Biochemist: The target is the antitoxin HicB from Auritidibacter.

Target sequence: MSAYTAIARRWSGGWEIHVTDLGVTQARTLAAAEQQAADYIETLTGEAPVAVTDTPDLGELGSKVVQARKLSQDAAEAQARAASEIRGAVAELRSQGLSVTDIAAILGVSRGRVSQLTTGPHEEKAAA

Starting minibinder: SEEAKRILKEGGKELSKLEEEFNSVEDLEKKRQILLKIIDKLKELSKQINFIELDAQIAAIRDVLENRPPTKKRYDTILNVAQGIFGKMVEFAN

A model of the two together, with the target as the first chain:
Amino acid sequence: MSAYTAIARRWSGGWEIHVTDLGVTQARTLAAAEQQAADYIETLTGEAPVAVTDTPDLGELGSKVVQARKLSQDAAEAQARAASEIRGAVAELRSQGLSVTDIAAILGVSRGRVSQLTTGPHEEKAAA
Amino acid sequence: SEEAKRILKEGGKELSKLEEEFNSVEDLEKKRQILLKIIDKLKELSKQINFIELDAQIAAIRDVLENRPPTKKRYDTILNVAQGIFGKMVEFAN
């Protein structure tokens, strides 16, 4: 599957989508831009499916948007890692004989939270 | 310019009629012929307003219409691109 890049620029009719080396198409909304670019590429080349990475052109704000998205992603990853480490710690403390009450005190969480963390090895994304 | 705006206003009326015709037919060969008229009109307008920046794209679309298998998806996509090309001409004239 061939990969293509496109840049979406705001214009009076919605979004102008510049497909690298292949020309320009358009979409009314940014959400539709990737699919419209893929359809354009298929129309010109006959290839399907194609992978398109469509990047909004926000000018100088673009680097700030990228940085903010990276920070948000890093925070989500840190949260997931912390949940995994806490689950591991609870499992170890239980294996050493500590009660749910004492583990809750050590971790600074409710007893109910400790019980959730000891519910088997299944990863509970919503609880983390 | 005012002359480019006038040219595009009249051309836009013709393009709108061709778009309506495109949407009113289901036969792919009829759709292809209508798209060829639209593309040829875009080339004519490009020349009249001296806006040649998209001439290579117009030519590539014409080549697709002449040489690639007909599909509804391909032709709907070409209409969308043609609408965008005309929109860029209007922006250039303003």

Structural biologist: All structures here are computed, and each effect reflects a prediction model's interface score, not a measurement.

Biochemist: The first round is Q57M, in binder helix 3. What happens?

Structural biologist: Predicted binding is greatly reduced. Gln57 rests against target Gly23 and Val24, hydrogen-bonding to the Val24 backbone and Tyr40. Methionine lacks the amide for those bonds, which may matter, though the variant cannot be placed reliably.

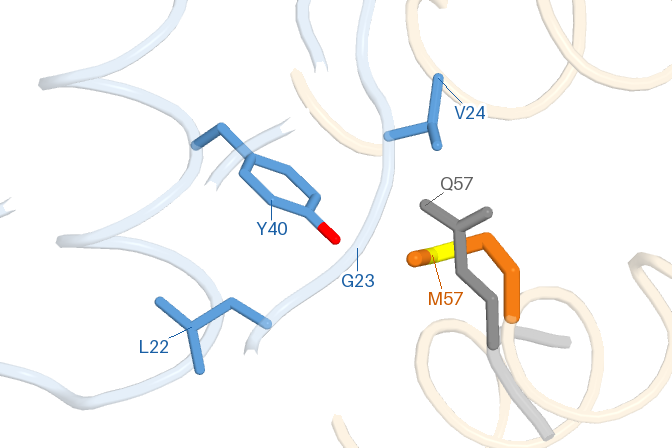
Q57M near target Gly23, Val24 and Tyr40, with the old side chain gray, the new one orange and target residues blue. In every panel, a dashed line is a polar contact in that particular model; the text follows the consensus of the predictions, so the two can differ.

Biochemist: What about K73N, in helix 4?

Structural biologist: It is expected to hurt. Lys73 forms salt bridges with target Asp39 and Glu42, an acidic patch that short, neutral asparagine probably suits less well. How this variant docks is uncertain.

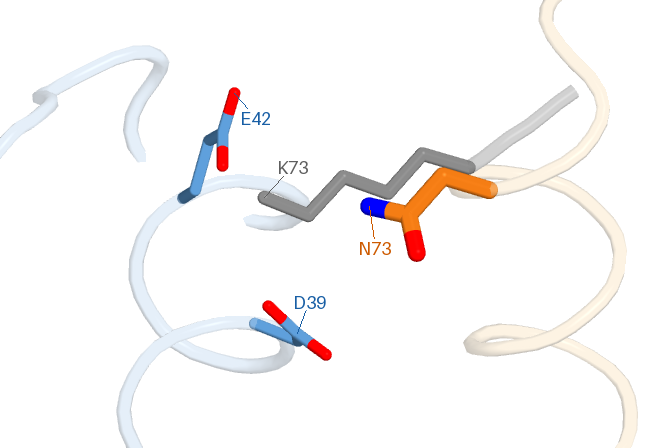
K73N beside target Asp39 and Glu42.

Biochemist: And R74N+I78S+N80Q, along the same helix?

Structural biologist: That is far inferior by the score. Arg74 and Ile78 originally contact target Thr43, while Asn80 hydrogen-bonds to target Thr25 and Gln26. No dependable complex emerges, and the three substitutions' effects cannot be separated.

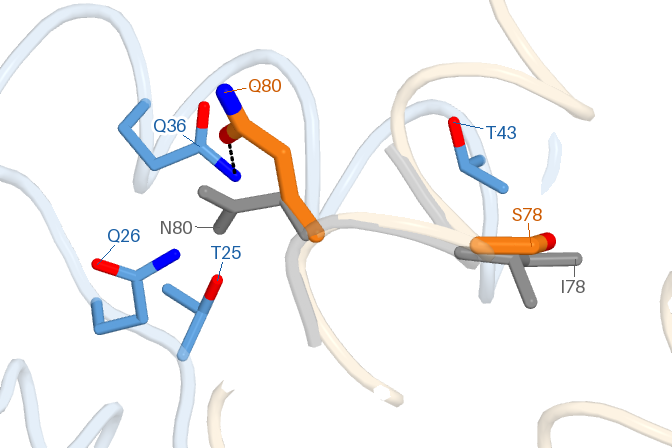
N80Q and I78S with target Thr25, Gln26, Gln36 and Thr43.

Biochemist: How does K73R+R74L+N80D fare?

Structural biologist: Predicted binding is sharply reduced. Position 73 stays positive, but leucine cannot reproduce Arg74's hydrogen bond to the target Thr43 backbone, and aspartate removes Asn80's side-chain donor. With the binder's placement unresolved, any of the three could be responsible.

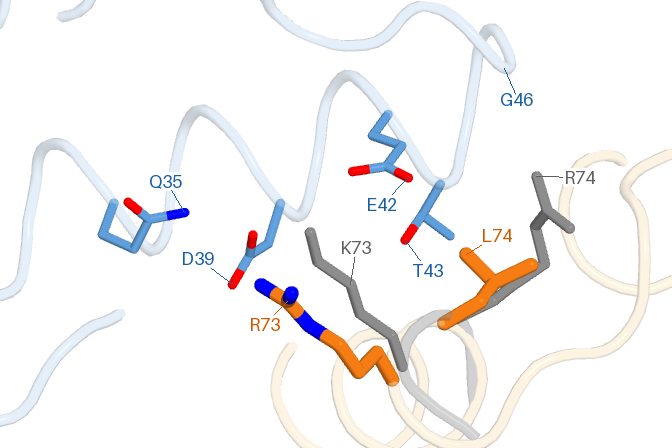
K73R and R74L overlaid on the earlier pose, near target Asp39, Glu42 and Thr43.

Biochemist: What does R68N+R74Q+I78S do?

Structural biologist: It is inferior by the score. Binder Arg68 reaches from a loop to the backbone of target Leu44 and Thr45, while Arg74 and Ile78 meet target Thr43. The shorter replacements may cover this helix end less well, but their contacts are uncertain.

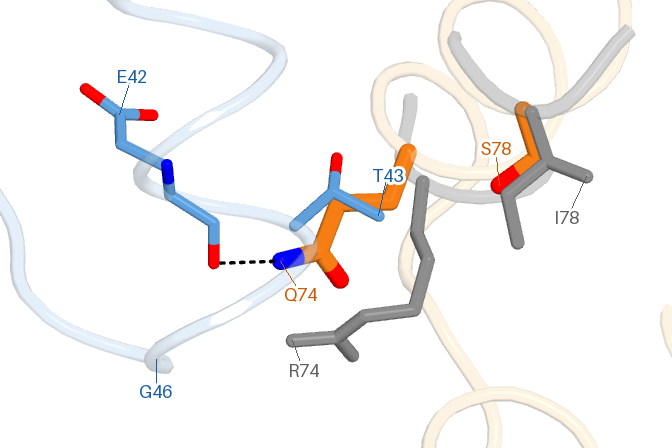
R74Q and I78S near target Glu42, Thr43 and Gly46.

Biochemist: How about E10K+V64L+G84Y?

Structural biologist: Predicted binding is greatly improved, and this replaces the starting design as the incumbent. In helix 4, Gly84 only grazes the target, whereas Tyr84 lies against its Trp11, Glu16, Val24 and Gln26 and hydrogen-bonds to Glu16. In helix 3, Leu64 adds target Thr43 to valine's contact with Leu44. Position 10, in helix 1, makes no lasting contact either way.

Elsewhere, binder Glu91 gains contact with target Ser12, and Thr77 bonds to target Thr43, although Gln57 loses its hydrogen bonds. The aromatic ring plausibly fills vacant space over the target's strands, but no substitution is tested alone.

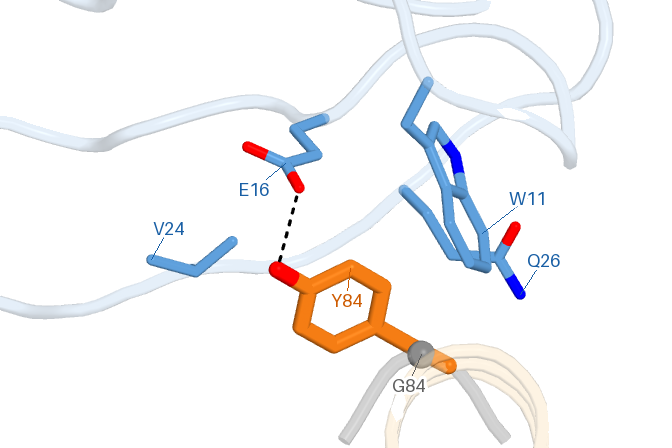
G84Y among target Trp11, Glu16, Val24 and Gln26.

Biochemist: From that incumbent, what comes of L64I+N80S+K88F?

Structural biologist: It is expected to hurt badly. Ile64 keeps leucine's partners. Ser80 retains only a bond from its backbone to target Gln26, losing asparagine's reach to Thr25 and Gln36. Phe88 gives up Lys88's salt bridge with target Glu16 and scarcely meets Trp11. These polar losses could explain the result, even though binder Gln57 recovers its hydrogen bonds.

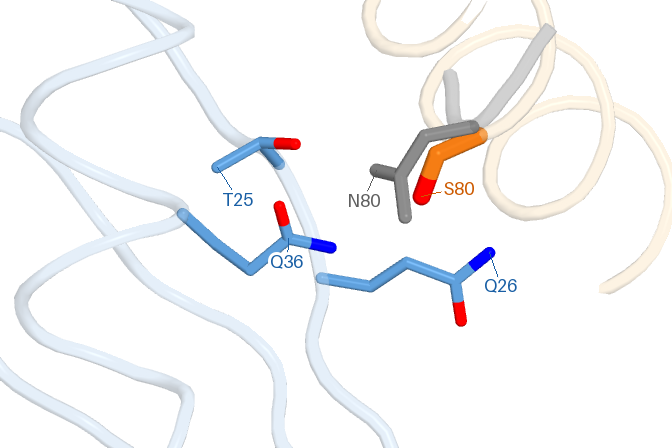
N80S beside target Thr25, Gln26 and Gln36.

Biochemist: And R74E by itself?

Structural biologist: It is superior by the score and becomes the incumbent. Glu74 still leans on target Thr43, without arginine's bond to that backbone. Binder Gln57 regains its bonds to target Val24 and Tyr40, while Leu64 and Arg68 let go of target Leu44. The binder may settle differently, but these mixed changes offer no clear explanation.

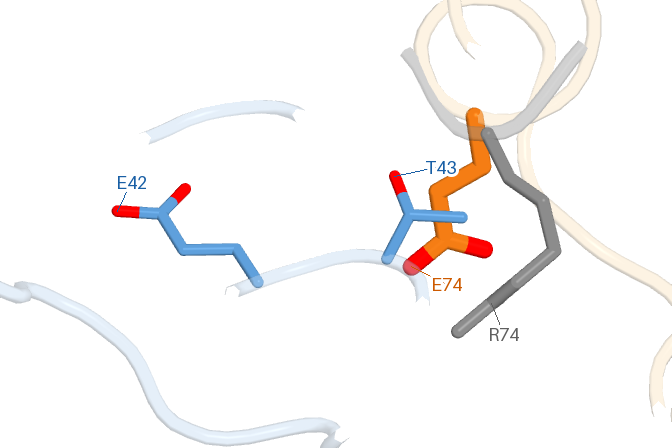
R74E beside target Glu42 and Thr43.

Biochemist: With Glu74 carried forward, what does Y75F do?

Structural biologist: Predicted binding is essentially unchanged, so the incumbent stays. Neither ring engages the target consistently from this spot on helix 4, so the hydroxyl appears dispensable to the interface.

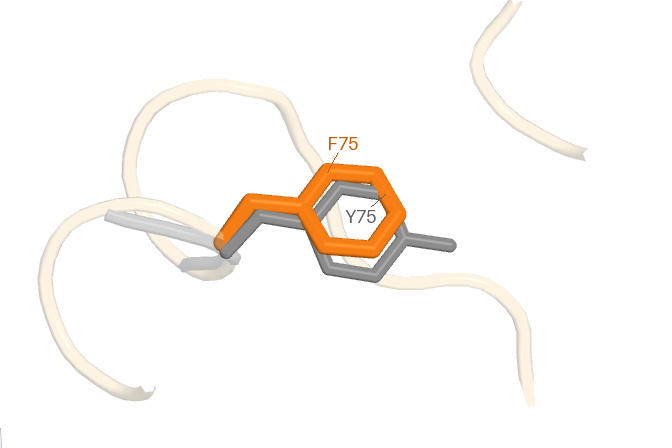
Y75F, with no target residue near enough to draw.

Biochemist: What happens with K73E?

Structural biologist: It is far inferior by the score. The incumbent's Lys73 pairs with target Asp39, and glutamate would bring like charges together. The variant has no trustworthy docking, but repulsion would fit the milder setback with neutral asparagine earlier.

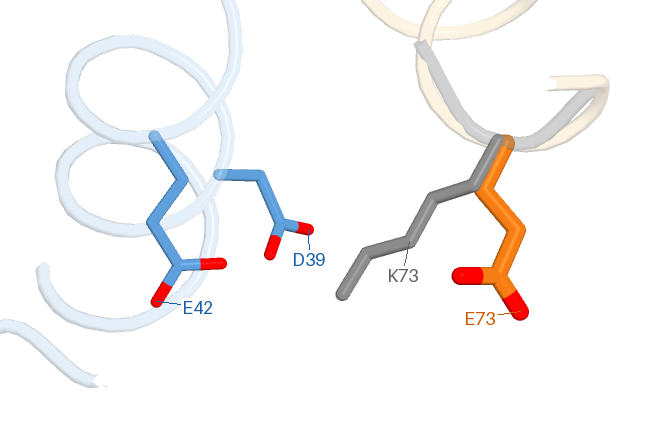
K73E overlaid on the earlier pose, near target Asp39 and Glu42.

Biochemist: And Q83L?

Structural biologist: It is about level by the score and is not kept. Glutamine and leucine both merely brush target Gln26, suggesting that this helix 4 position is peripheral.

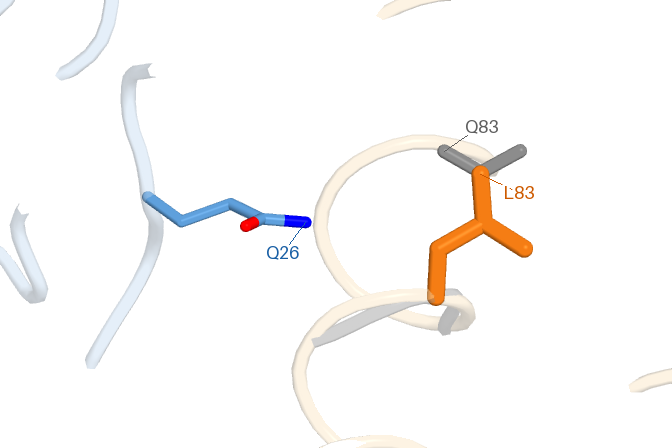
Q83L beside target Gln26.

Biochemist: How does the round with K73R+T77A+N80L go?

Structural biologist: Predicted binding is heavily reduced. Thr77 nestles against target Asp39 and Tyr40, where alanine offers less surface. Leucine cannot supply Asn80's side-chain hydrogen bonds, and arginine reshapes the charge facing target Asp39. Each might contribute, and the new arrangement is unresolved.

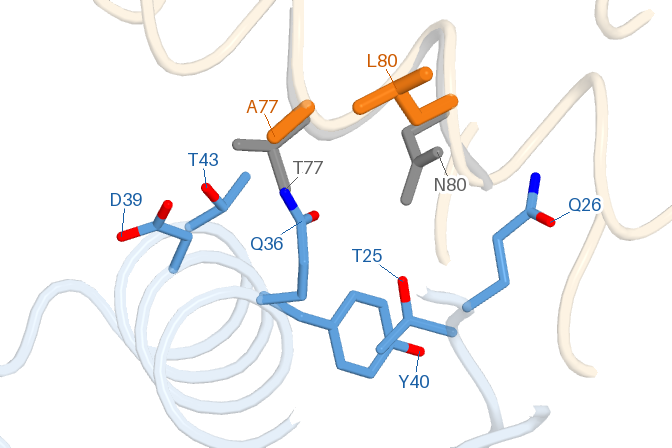
N80L and T77A overlaid on the earlier pose, near target Thr25, Gln26, Asp39 and Tyr40.

Biochemist: What about R68F+K73D+E91Q?

Structural biologist: That is expected to hurt greatly. In the incumbent, Arg68 bonds to the target Thr43 backbone and Glu91 to target Ser12. Phenylalanine has no side-chain donor, and Asp73 would face target Asp39. The charge reversal echoes K73E, but it is not isolated here and no reliable complex is predicted.

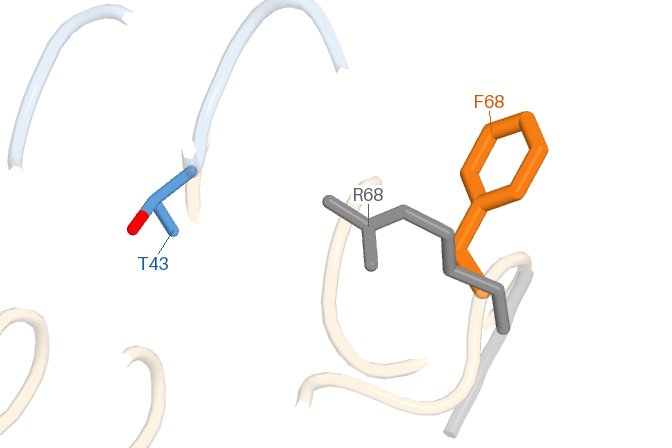
R68F overlaid on the earlier pose, beside target Thr43.

Biochemist: And E91D alone?

Structural biologist: Predicted binding is about the same, and Glu91 stays. Near the end of helix 4, the shorter aspartate keeps a hydrogen bond to target Ser12 but loses the packing and the bond to its backbone. Those extra contacts seem to add little.

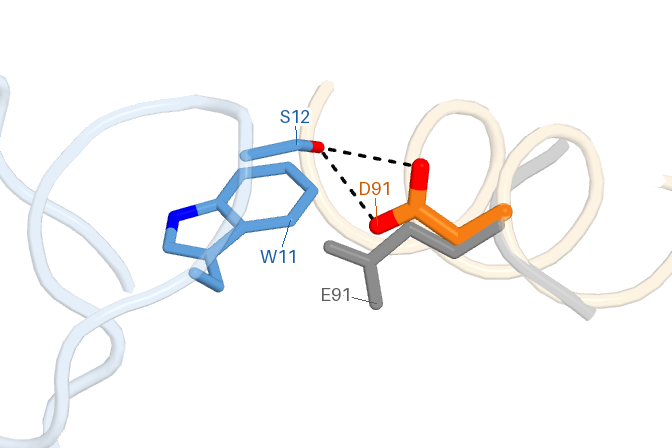
E91D near target Trp11 and Ser12.

Biochemist: What does N80D do alone?

Structural biologist: It is far inferior by the score. Asn80 hydrogen-bonds to target Thr25, Gln26 and Gln36, including the Gln26 backbone. Aspartate is similar in size but charged, and its side chain can only accept hydrogen bonds. That probably disrupts the network, although its placement is uncertain.

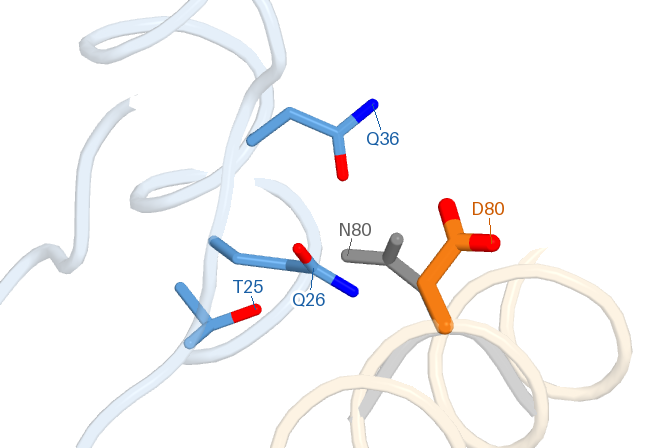
N80D overlaid on the earlier pose, near target Thr25, Gln26 and Gln36.

Biochemist: And N80G?

Structural biologist: Predicted binding is again greatly reduced. Only the bond from the binder's backbone to target Gln26 survives at this position, as with serine. Since glycine adds no charge, losing the amide seems the common problem, though glycine may also loosen the helix.

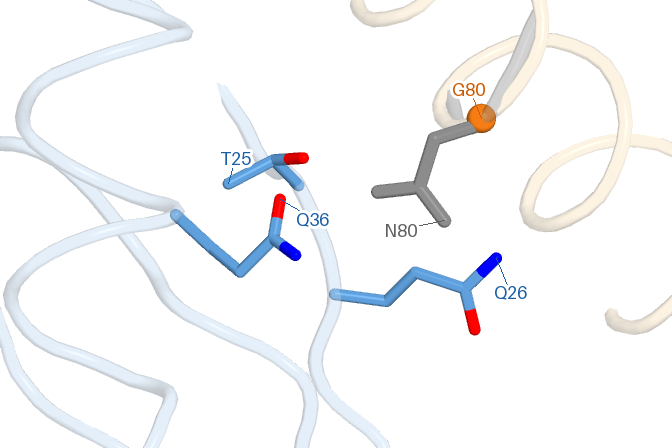
N80G with target Thr25, Gln26 and Gln36.

Biochemist: How does K72E compare?

Structural biologist: It is roughly tied by the score, so the incumbent stands. Neither residue has a steady target partner. The contrast with neighboring Lys73 suggests that the location of a charge matters more here than the binder's net charge.

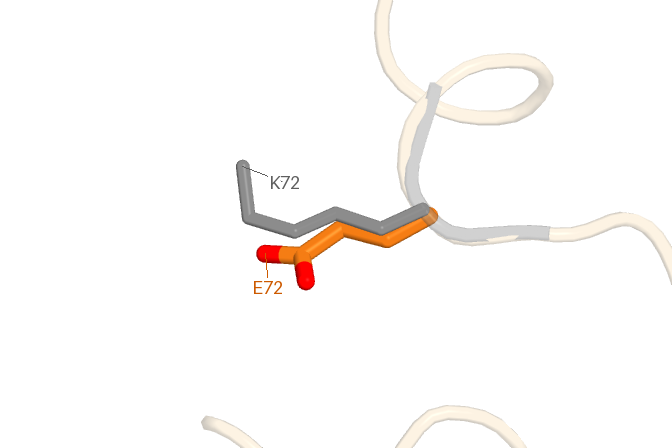
K72E, with no target residue within drawing range.

Biochemist: What about E74M+Y84R+G87E?

Structural biologist: It is expected to hurt severely. Arginine replaces the ring lying against target Trp11 and Val24, glutamate adds bulk and charge where Gly87 skims that tryptophan, and methionine alters a contact with target Thr43. Lost aromatic packing or crowding is plausible, but without a credible docking the cause remains open.

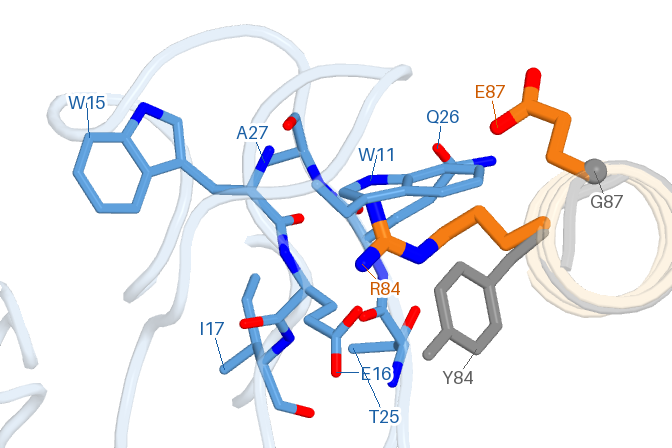
Y84R and G87E overlaid on the earlier pose, near target Trp11, Glu16 and Gln26.

Biochemist: Which design is best overall?

Structural biologist: The one carrying E10K+V64L+R74E+G84Y. It is far superior to the start by the score, and its interface is predicted with confidence.

Final sequence: SEEAKRILKKGGKELSKLEEEFNSVEDLEKKRQILLKIIDKLKELSKQINFIELDAQIAAIRDLLENRPPTKKEYDTILNVAQYIFGKMVEFAN

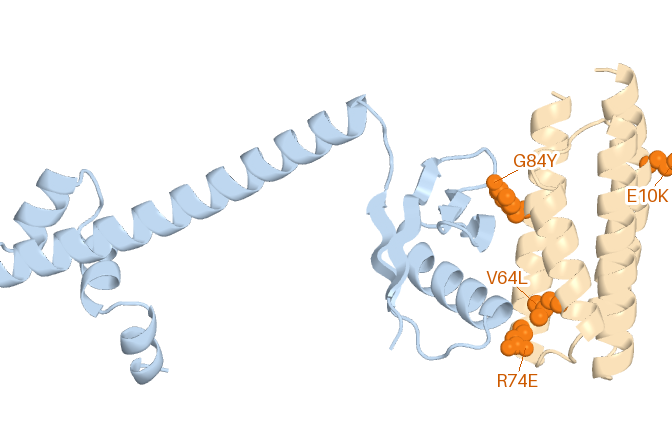
The final complex, with the target pale blue, the binder pale orange and side chains that differ from the start as orange spheres.

Biochemist: So what does this target want from a binder?

Structural biologist: The predictions favor a helix spanning the target's strands and its helix around Tyr40. The best-supported binder residues are Asn80, whose amide bonds to target Thr25, Gln26 and Gln36; Lys73, a positive charge facing target Asp39; and, from the adjacent helix, Gln57, bonding to target Val24 and Tyr40.

They also favor aromatic Tyr84 against target Trp11 and Val24, aliphatic Leu64 by target Thr43, and positive Lys88 opposite target Glu16, though that evidence comes from combined substitutions. Compact Thr77, Ile78 and Val81 supply packing around target Tyr40 and Thr43. Glutamate is preferred to arginine at binder position 74, while positions 72, 75, 83 and 91 tolerate the single substitutions tried.

The predictions argue against removing the amides at binder positions 57 and 80, or neutralizing or reversing the charge at 73.